Q: What are the two sequences?

A: The target is the flagellar protein FlgN from Alcaligenes: MSLQTCLADQRQTLLDFEQLLAEENTLLLRSFEPQELAQITLRKYQLVERIEQQDQARAQLLQARELENNLQGLRYAAEEDELEEELEQLIELSEKVRNASDNNRILVDTFLVDTQQNLDALEAFTGRNTFYDASGKTQNTQSSLSLKV

The starting design is a 73-residue minibinder: MNEEIKKKLNSYLKRVSAFFERFDKSFKAEKSSEDDNSLFFIFKDSAKSYKEGLSKAAILFERIEKLLKELDN

Q: Where does the binder sit?

A: Its three helices lie against a mostly helical surface. Helix 1 covers the target's P34, Y45 and F111, helix 2 reaches its F17, L74 and V97, and helix 3 follows its L112 to E123. All structures and outcomes here are computed predictions, with nothing measured in a lab.

Q: In what direction, if any, would the binder edits N37H/R63L move binding?

A: Downward, by prediction, so both are dropped. Loop residue N37 hydrogen-bonds to the backbone of target N69, and R63 in helix 3 forms salt bridges with target D120 and E123. Leucine cannot pair with those acids, but the model cannot place this variant reliably, and neither edit can be singled out.

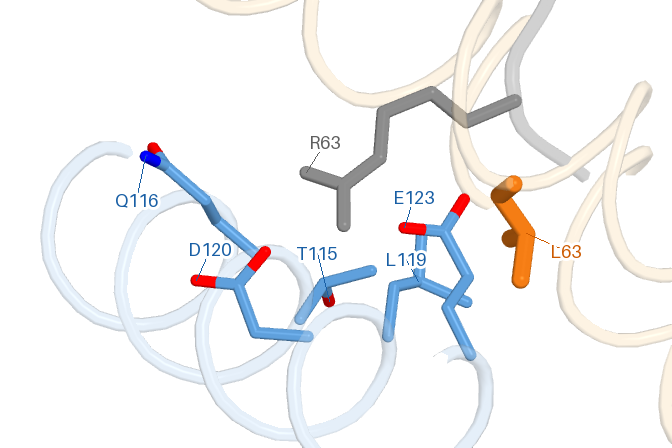
R63L, laid onto the earlier pose near target L119, D120 and E123, with the old side chain gray, the new orange and target residues blue. Only one of the repeated predictions is pictured each time, with dashes for its possible hydrogen bonds; only those that persist from model to model count as bonds in the text.

Q: What does R22T do to the interaction?

A: Nothing notable is predicted. This helix 1 position trades a salt bridge with target E24 for packing on target L37, and no longer holds a positive charge near target K44. The pose shifts and binder K14 pairs with target E33, perhaps compensating. The running best stays.

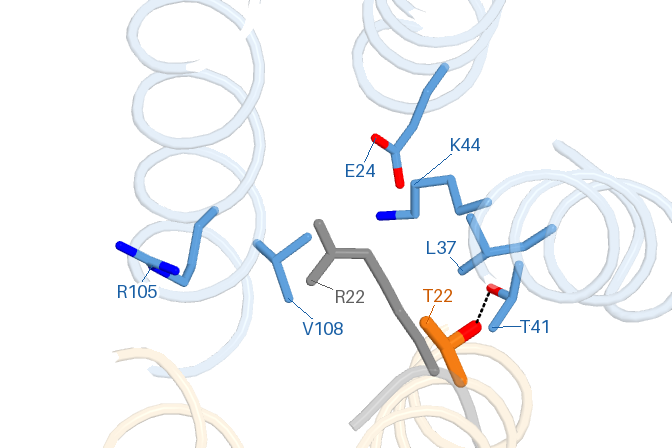
R22T with target E24, L37, T41 and K44.

Q: Is the binder worse after S11M than the running best?

A: No, it is expected to bind about the same, and the edit is set aside. Neither serine nor methionine at this helix 1 position keeps a steady hold on the target.

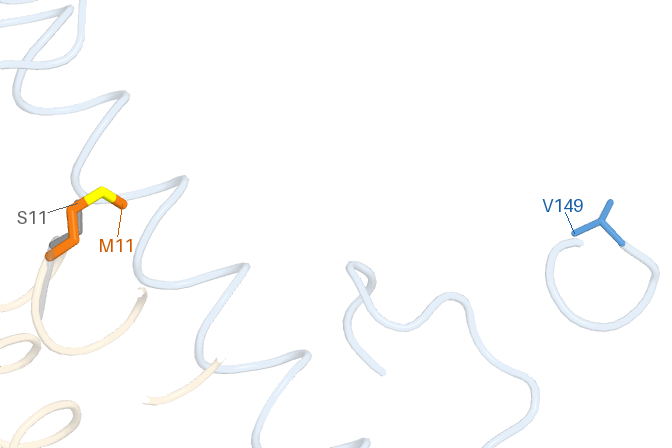
S11M with target V149.

Q: Would F43V be a step backward?

A: More like standing still, in the model. Phenylalanine in helix 2 packs on target F17 and V48, while the smaller valine reaches only V48. New contacts from binder S49 and Y50 may offset that. F43 stays.

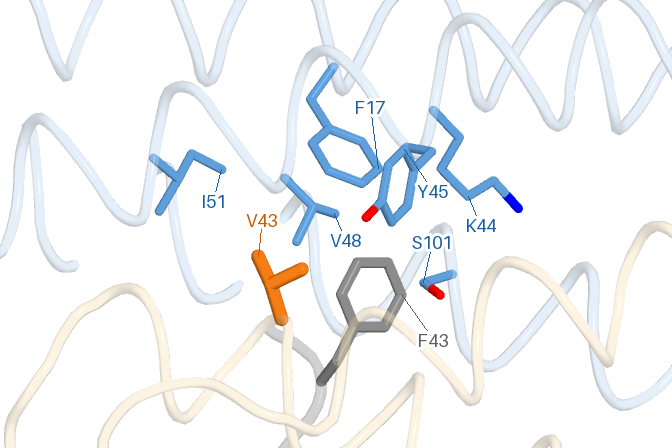
F43V with target F17, V48 and I51.

Q: Is binding diminished with F19M?

A: No, predicted binding is undiminished, though the edit is not kept. In helix 1, methionine loses target L28 and L37 but retains F32, V108, F111 and L112. This greasy pocket apparently does not require a ring.

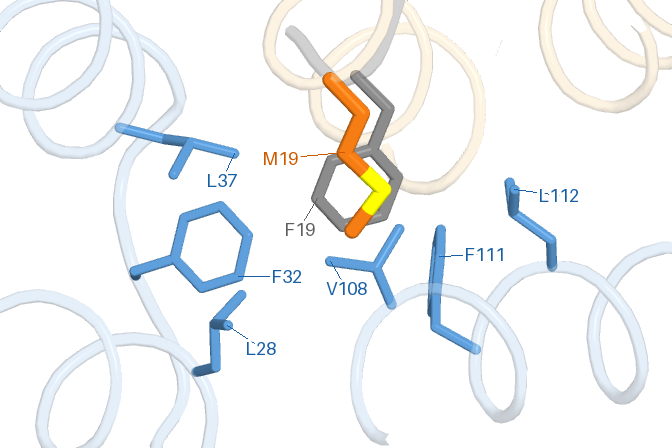
F19M among target L28, F32, L37, V108, F111 and L112.

Q: Weaker or stronger with R22Y/K56F?

A: Stronger, by prediction, and this becomes the running best. Y22 gives up the salt bridge to target E24 and packs on target L37 and V108. In helix 3, K56 only grazes target L112, whereas F56 lies against L112, V113 and Q116. Both rings plausibly bury nonpolar surface better than the charged side chains, but their shares cannot be separated.

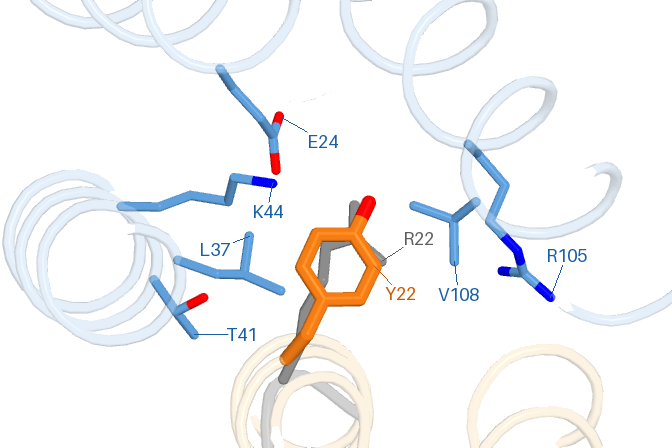
R22Y with target E24, L37, K44 and V108.

Q: Which way would F19L/S32K move binding?

A: Predicted binding stays put, and so does the running best. L19 loses target L28 and F32 but picks up L112. Further along helix 1, S32 hydrogen-bonds to target E52; the longer K32 packs on it, hydrogen-bonds to target Y45 and forms a salt bridge with target E49. Gains and losses may cancel.

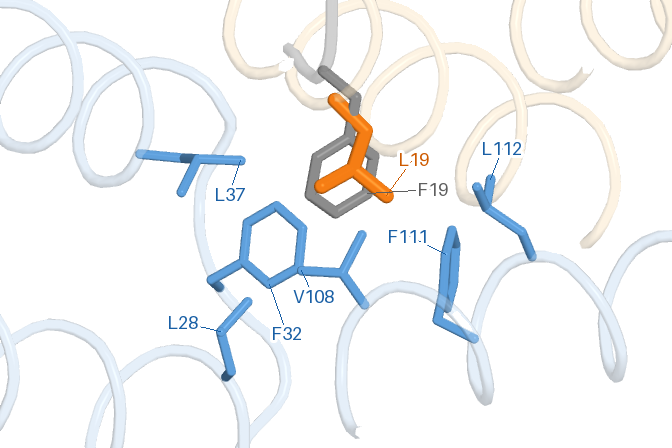
F19L among target L28, F32, L37, V108, F111 and L112.

Q: What does L60M do to the interaction?

A: It loosens the modelled interaction and is dropped. L60 in helix 3 packs on target L112, T115 and Q116; methionine exchanges L112 for L119. Binder F56 also loses target V113, and binder F19 loses target L28. Branched leucine may support the surrounding packing better than a flexible chain does.

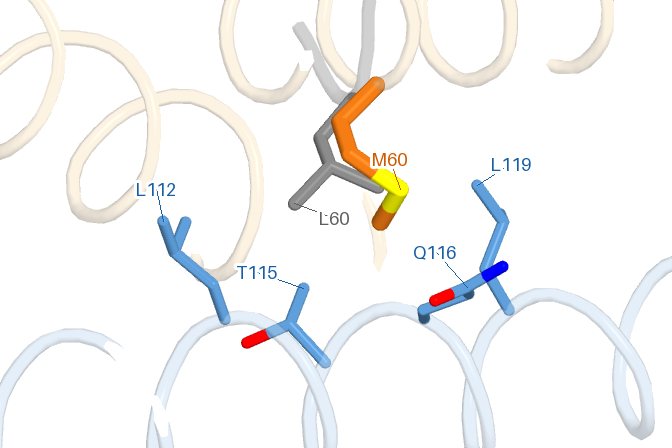
L60M with target L112, T115, Q116 and L119.

Q: Is the binder worse after A29D?

A: No, it should bind about the same, according to the model. Alanine in helix 1 touches target Y45 and V48, and aspartate makes no lasting contact, so that small patch seems to contribute little. A29 stays.

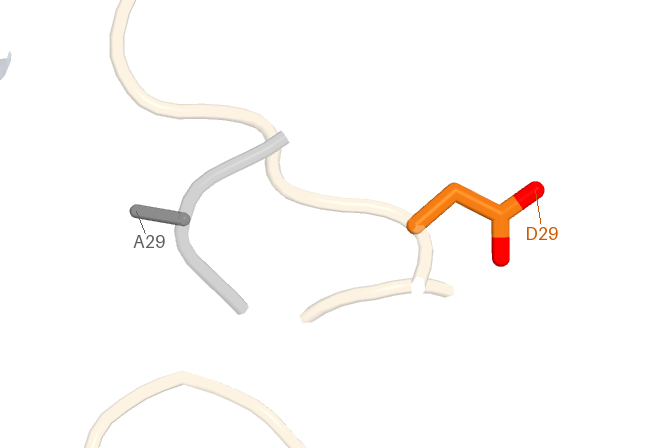
A29D, with the old binder laid onto the new pose and no target residue close enough to draw.

Q: Would L39H be a step backward?

A: The prediction is a standstill, and L39 stays. Leucine in helix 2 packs on target R58, L71 and L74, while the more polar histidine just brushes L71. The contacts do not explain why this costs so little.

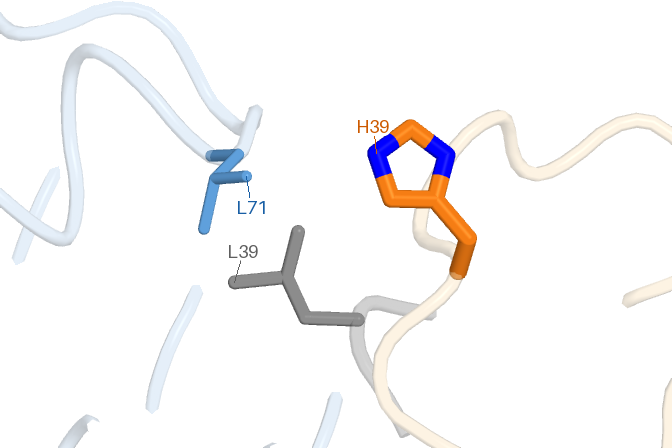
L39H near target L71, with the old binder laid onto the new pose.

Q: Is binding diminished with R15K/S32K?

A: No, computed binding is enhanced, and both edits join the running best. K15 in helix 1 keeps target F111 and exchanges target V149 for F32, perhaps because lysine's slim chain fits between the rings. K32 again engages target Y45, E49 and E52. S32K brings no net gain alongside F19L, which hints at a role for K15 without isolating it.

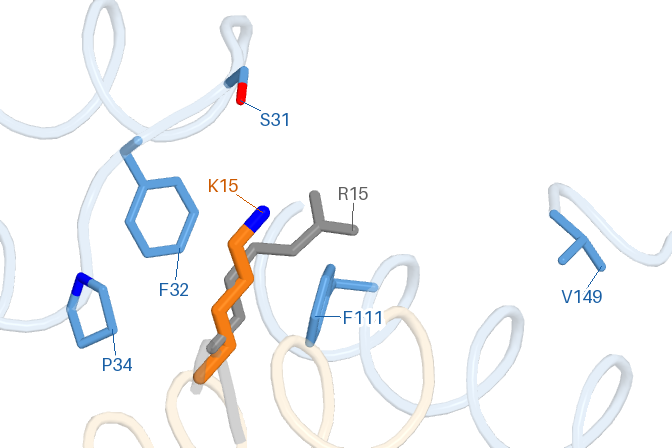
R15K with target F32, F111 and V149.

Q: Weaker or stronger with R63V?

A: Much weaker, by prediction, so R63 stays. Valine still packs on target L119 but loses the salt bridges to target D120 and E123. This lone edit suggests that the charge pairing matters greatly, which also fits the N37H/R63L round.

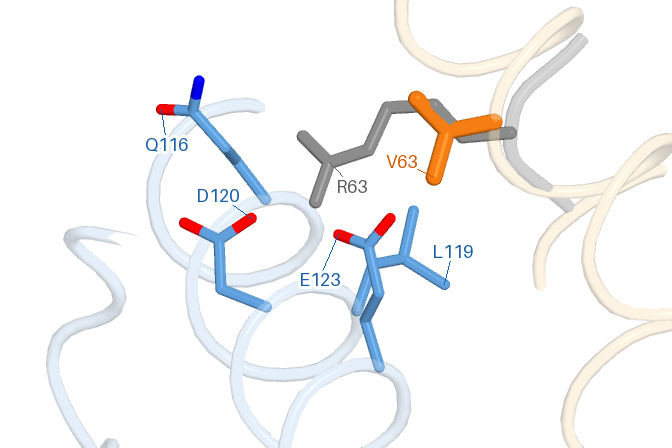
R63V with target L119, D120 and E123.

Q: In what direction would K25F/L67M move binding?

A: Neither way, in the model, and neither edit is kept. F25 in helix 1 adds target K44 and V48 to lysine's contacts with T41 and Y45. M67 in helix 3 keeps target E123 and adds L119. However, binder A29 and F43 both lose target V48, so the packing may simply be redistributed.

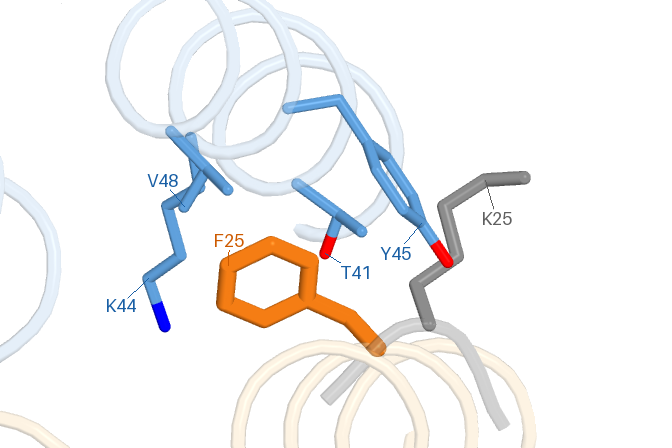
K25F with target T41, K44, Y45 and V48.

Q: What does F43M/Y50H do to the interaction?

A: It is predicted to loosen it, and both are dropped. M43 still reaches target F17 and V48. At the start of helix 3, Y50 lightly touches target S101 and R105, and H50 only R105. Such small differences do not explain the decline. Since F43V is tolerated, the smaller ring at 50 is a suspect, though an unproven one.

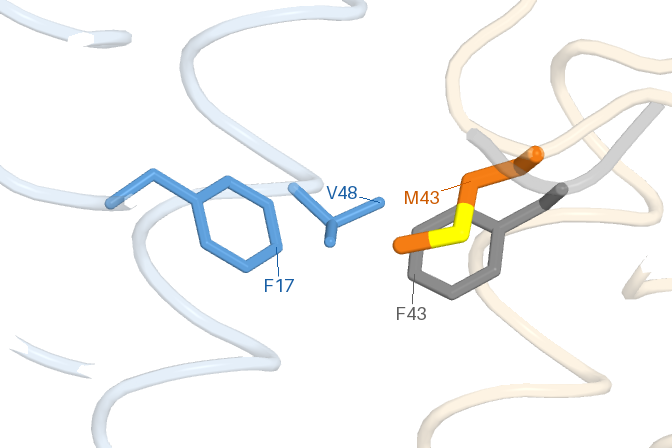
F43M with target F17 and V48.

Q: Is the binder worse after F56Y/L60M?

A: Yes, it is expected to bind far worse, so the running best stands. Y56 loses target V113 and only skims L112 and Q116, while M60 retains leucine's partners. L60M is already unfavorable alone. Tyrosine's polar hydroxyl may add to the damage on this greasy patch, but it is not tested separately.

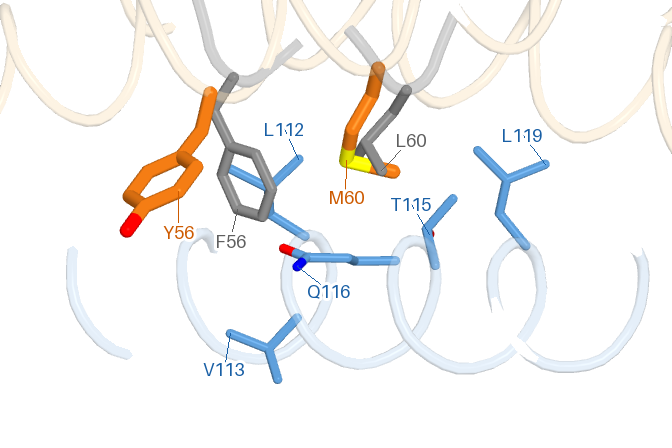
L60M and F56Y with target L112, V113, T115, Q116 and L119.

Q: Would F19L/Y50W be a step backward?

A: No, a predicted step forward, and both enter the running best. L19 gives up target L28 and F32 but holds L37, V108, F111 and L112. W50 turns a glancing touch on target R105 into packing, as suits a broad ring beside arginine. Binder Y22 also gains a hydrogen bond to target E24. With F19L/S32K neutral earlier, tryptophan is the likelier contributor, though the pairing leaves that open.

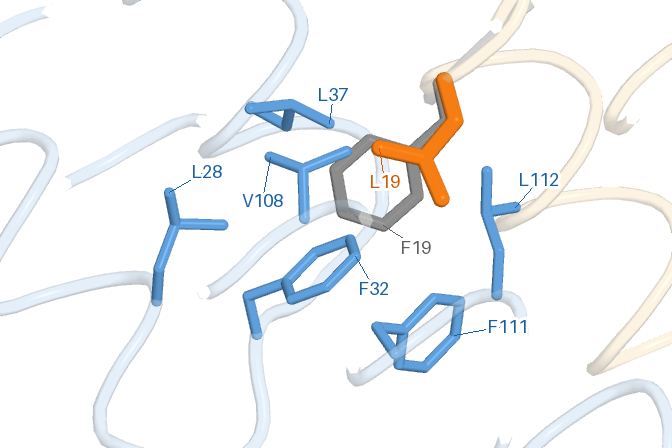
F19L among target L28, F32, L37, V108, F111 and L112.

Q: Is binding diminished with S38W?

A: No, modelled binding is enhanced, and the edit is kept. In the running best, S38 in helix 2 has no stable target contact. Tryptophan reaches target R58, L74, L90 and I91, probably filling a largely hydrophobic space that serine leaves empty. Binder D45 also gains a salt bridge with target R98, while binder K32 loses its hydrogen bond to target Y45.

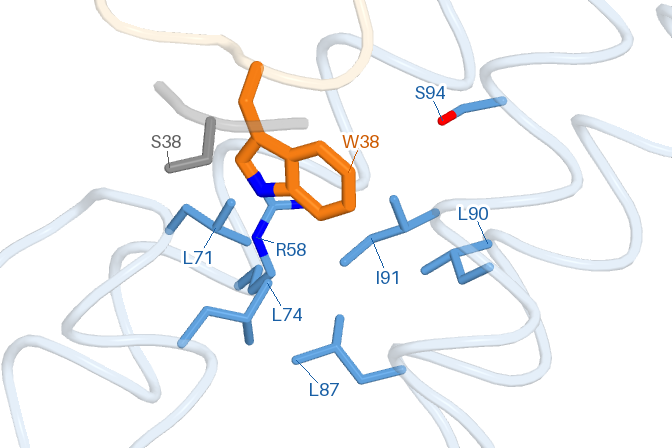
S38W with target R58, L74, L90 and I91.

Q: Which design is best overall?

A: The one carrying R15K/F19L/R22Y/S32K/S38W/Y50W/K56F. It has a confidently modelled interface and is predicted to bind far better than the start: MNEEIKKKLNSYLKKVSALFEYFDKSFKAEKKSEDDNWLFFIFKDSAKSWKEGLSFAAILFERIEKLLKELDN

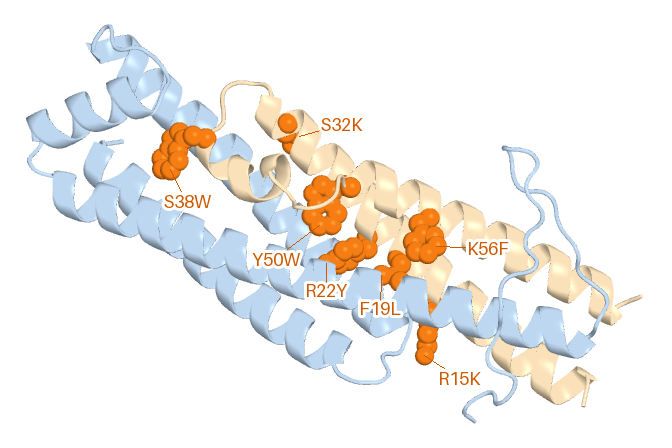
The final complex, with the target pale blue, the binder pale orange and side chains that differ from the start as orange spheres.

Q: What does this target want from a binder?

A: The predictions favor hydrophobic packing along all three helices, with a well-placed positive charge. The clearest single-edit evidence supports binder R63 against target D120 and E123, binder L60 against target L112, T115 and Q116, and a large aromatic at binder 38 against target L74, L90 and I91.

Paired edits favor binder Y22 by target E24, L37 and V108, binder F56 by target L112 and V113, binder W50 on target R105, and lysines at binder 15 and 32, by target F111 and E52 respectively. Binder 19 sits in a greasy pocket that accepts phenylalanine, leucine or methionine.

Extra bulk at binder 11, or at 25 and 67 together, brings no predicted gain. The predictions argue against an uncharged hydrophobic residue at binder 63, methionine at 60, especially with tyrosine at 56, and the F43M/Y50H pair.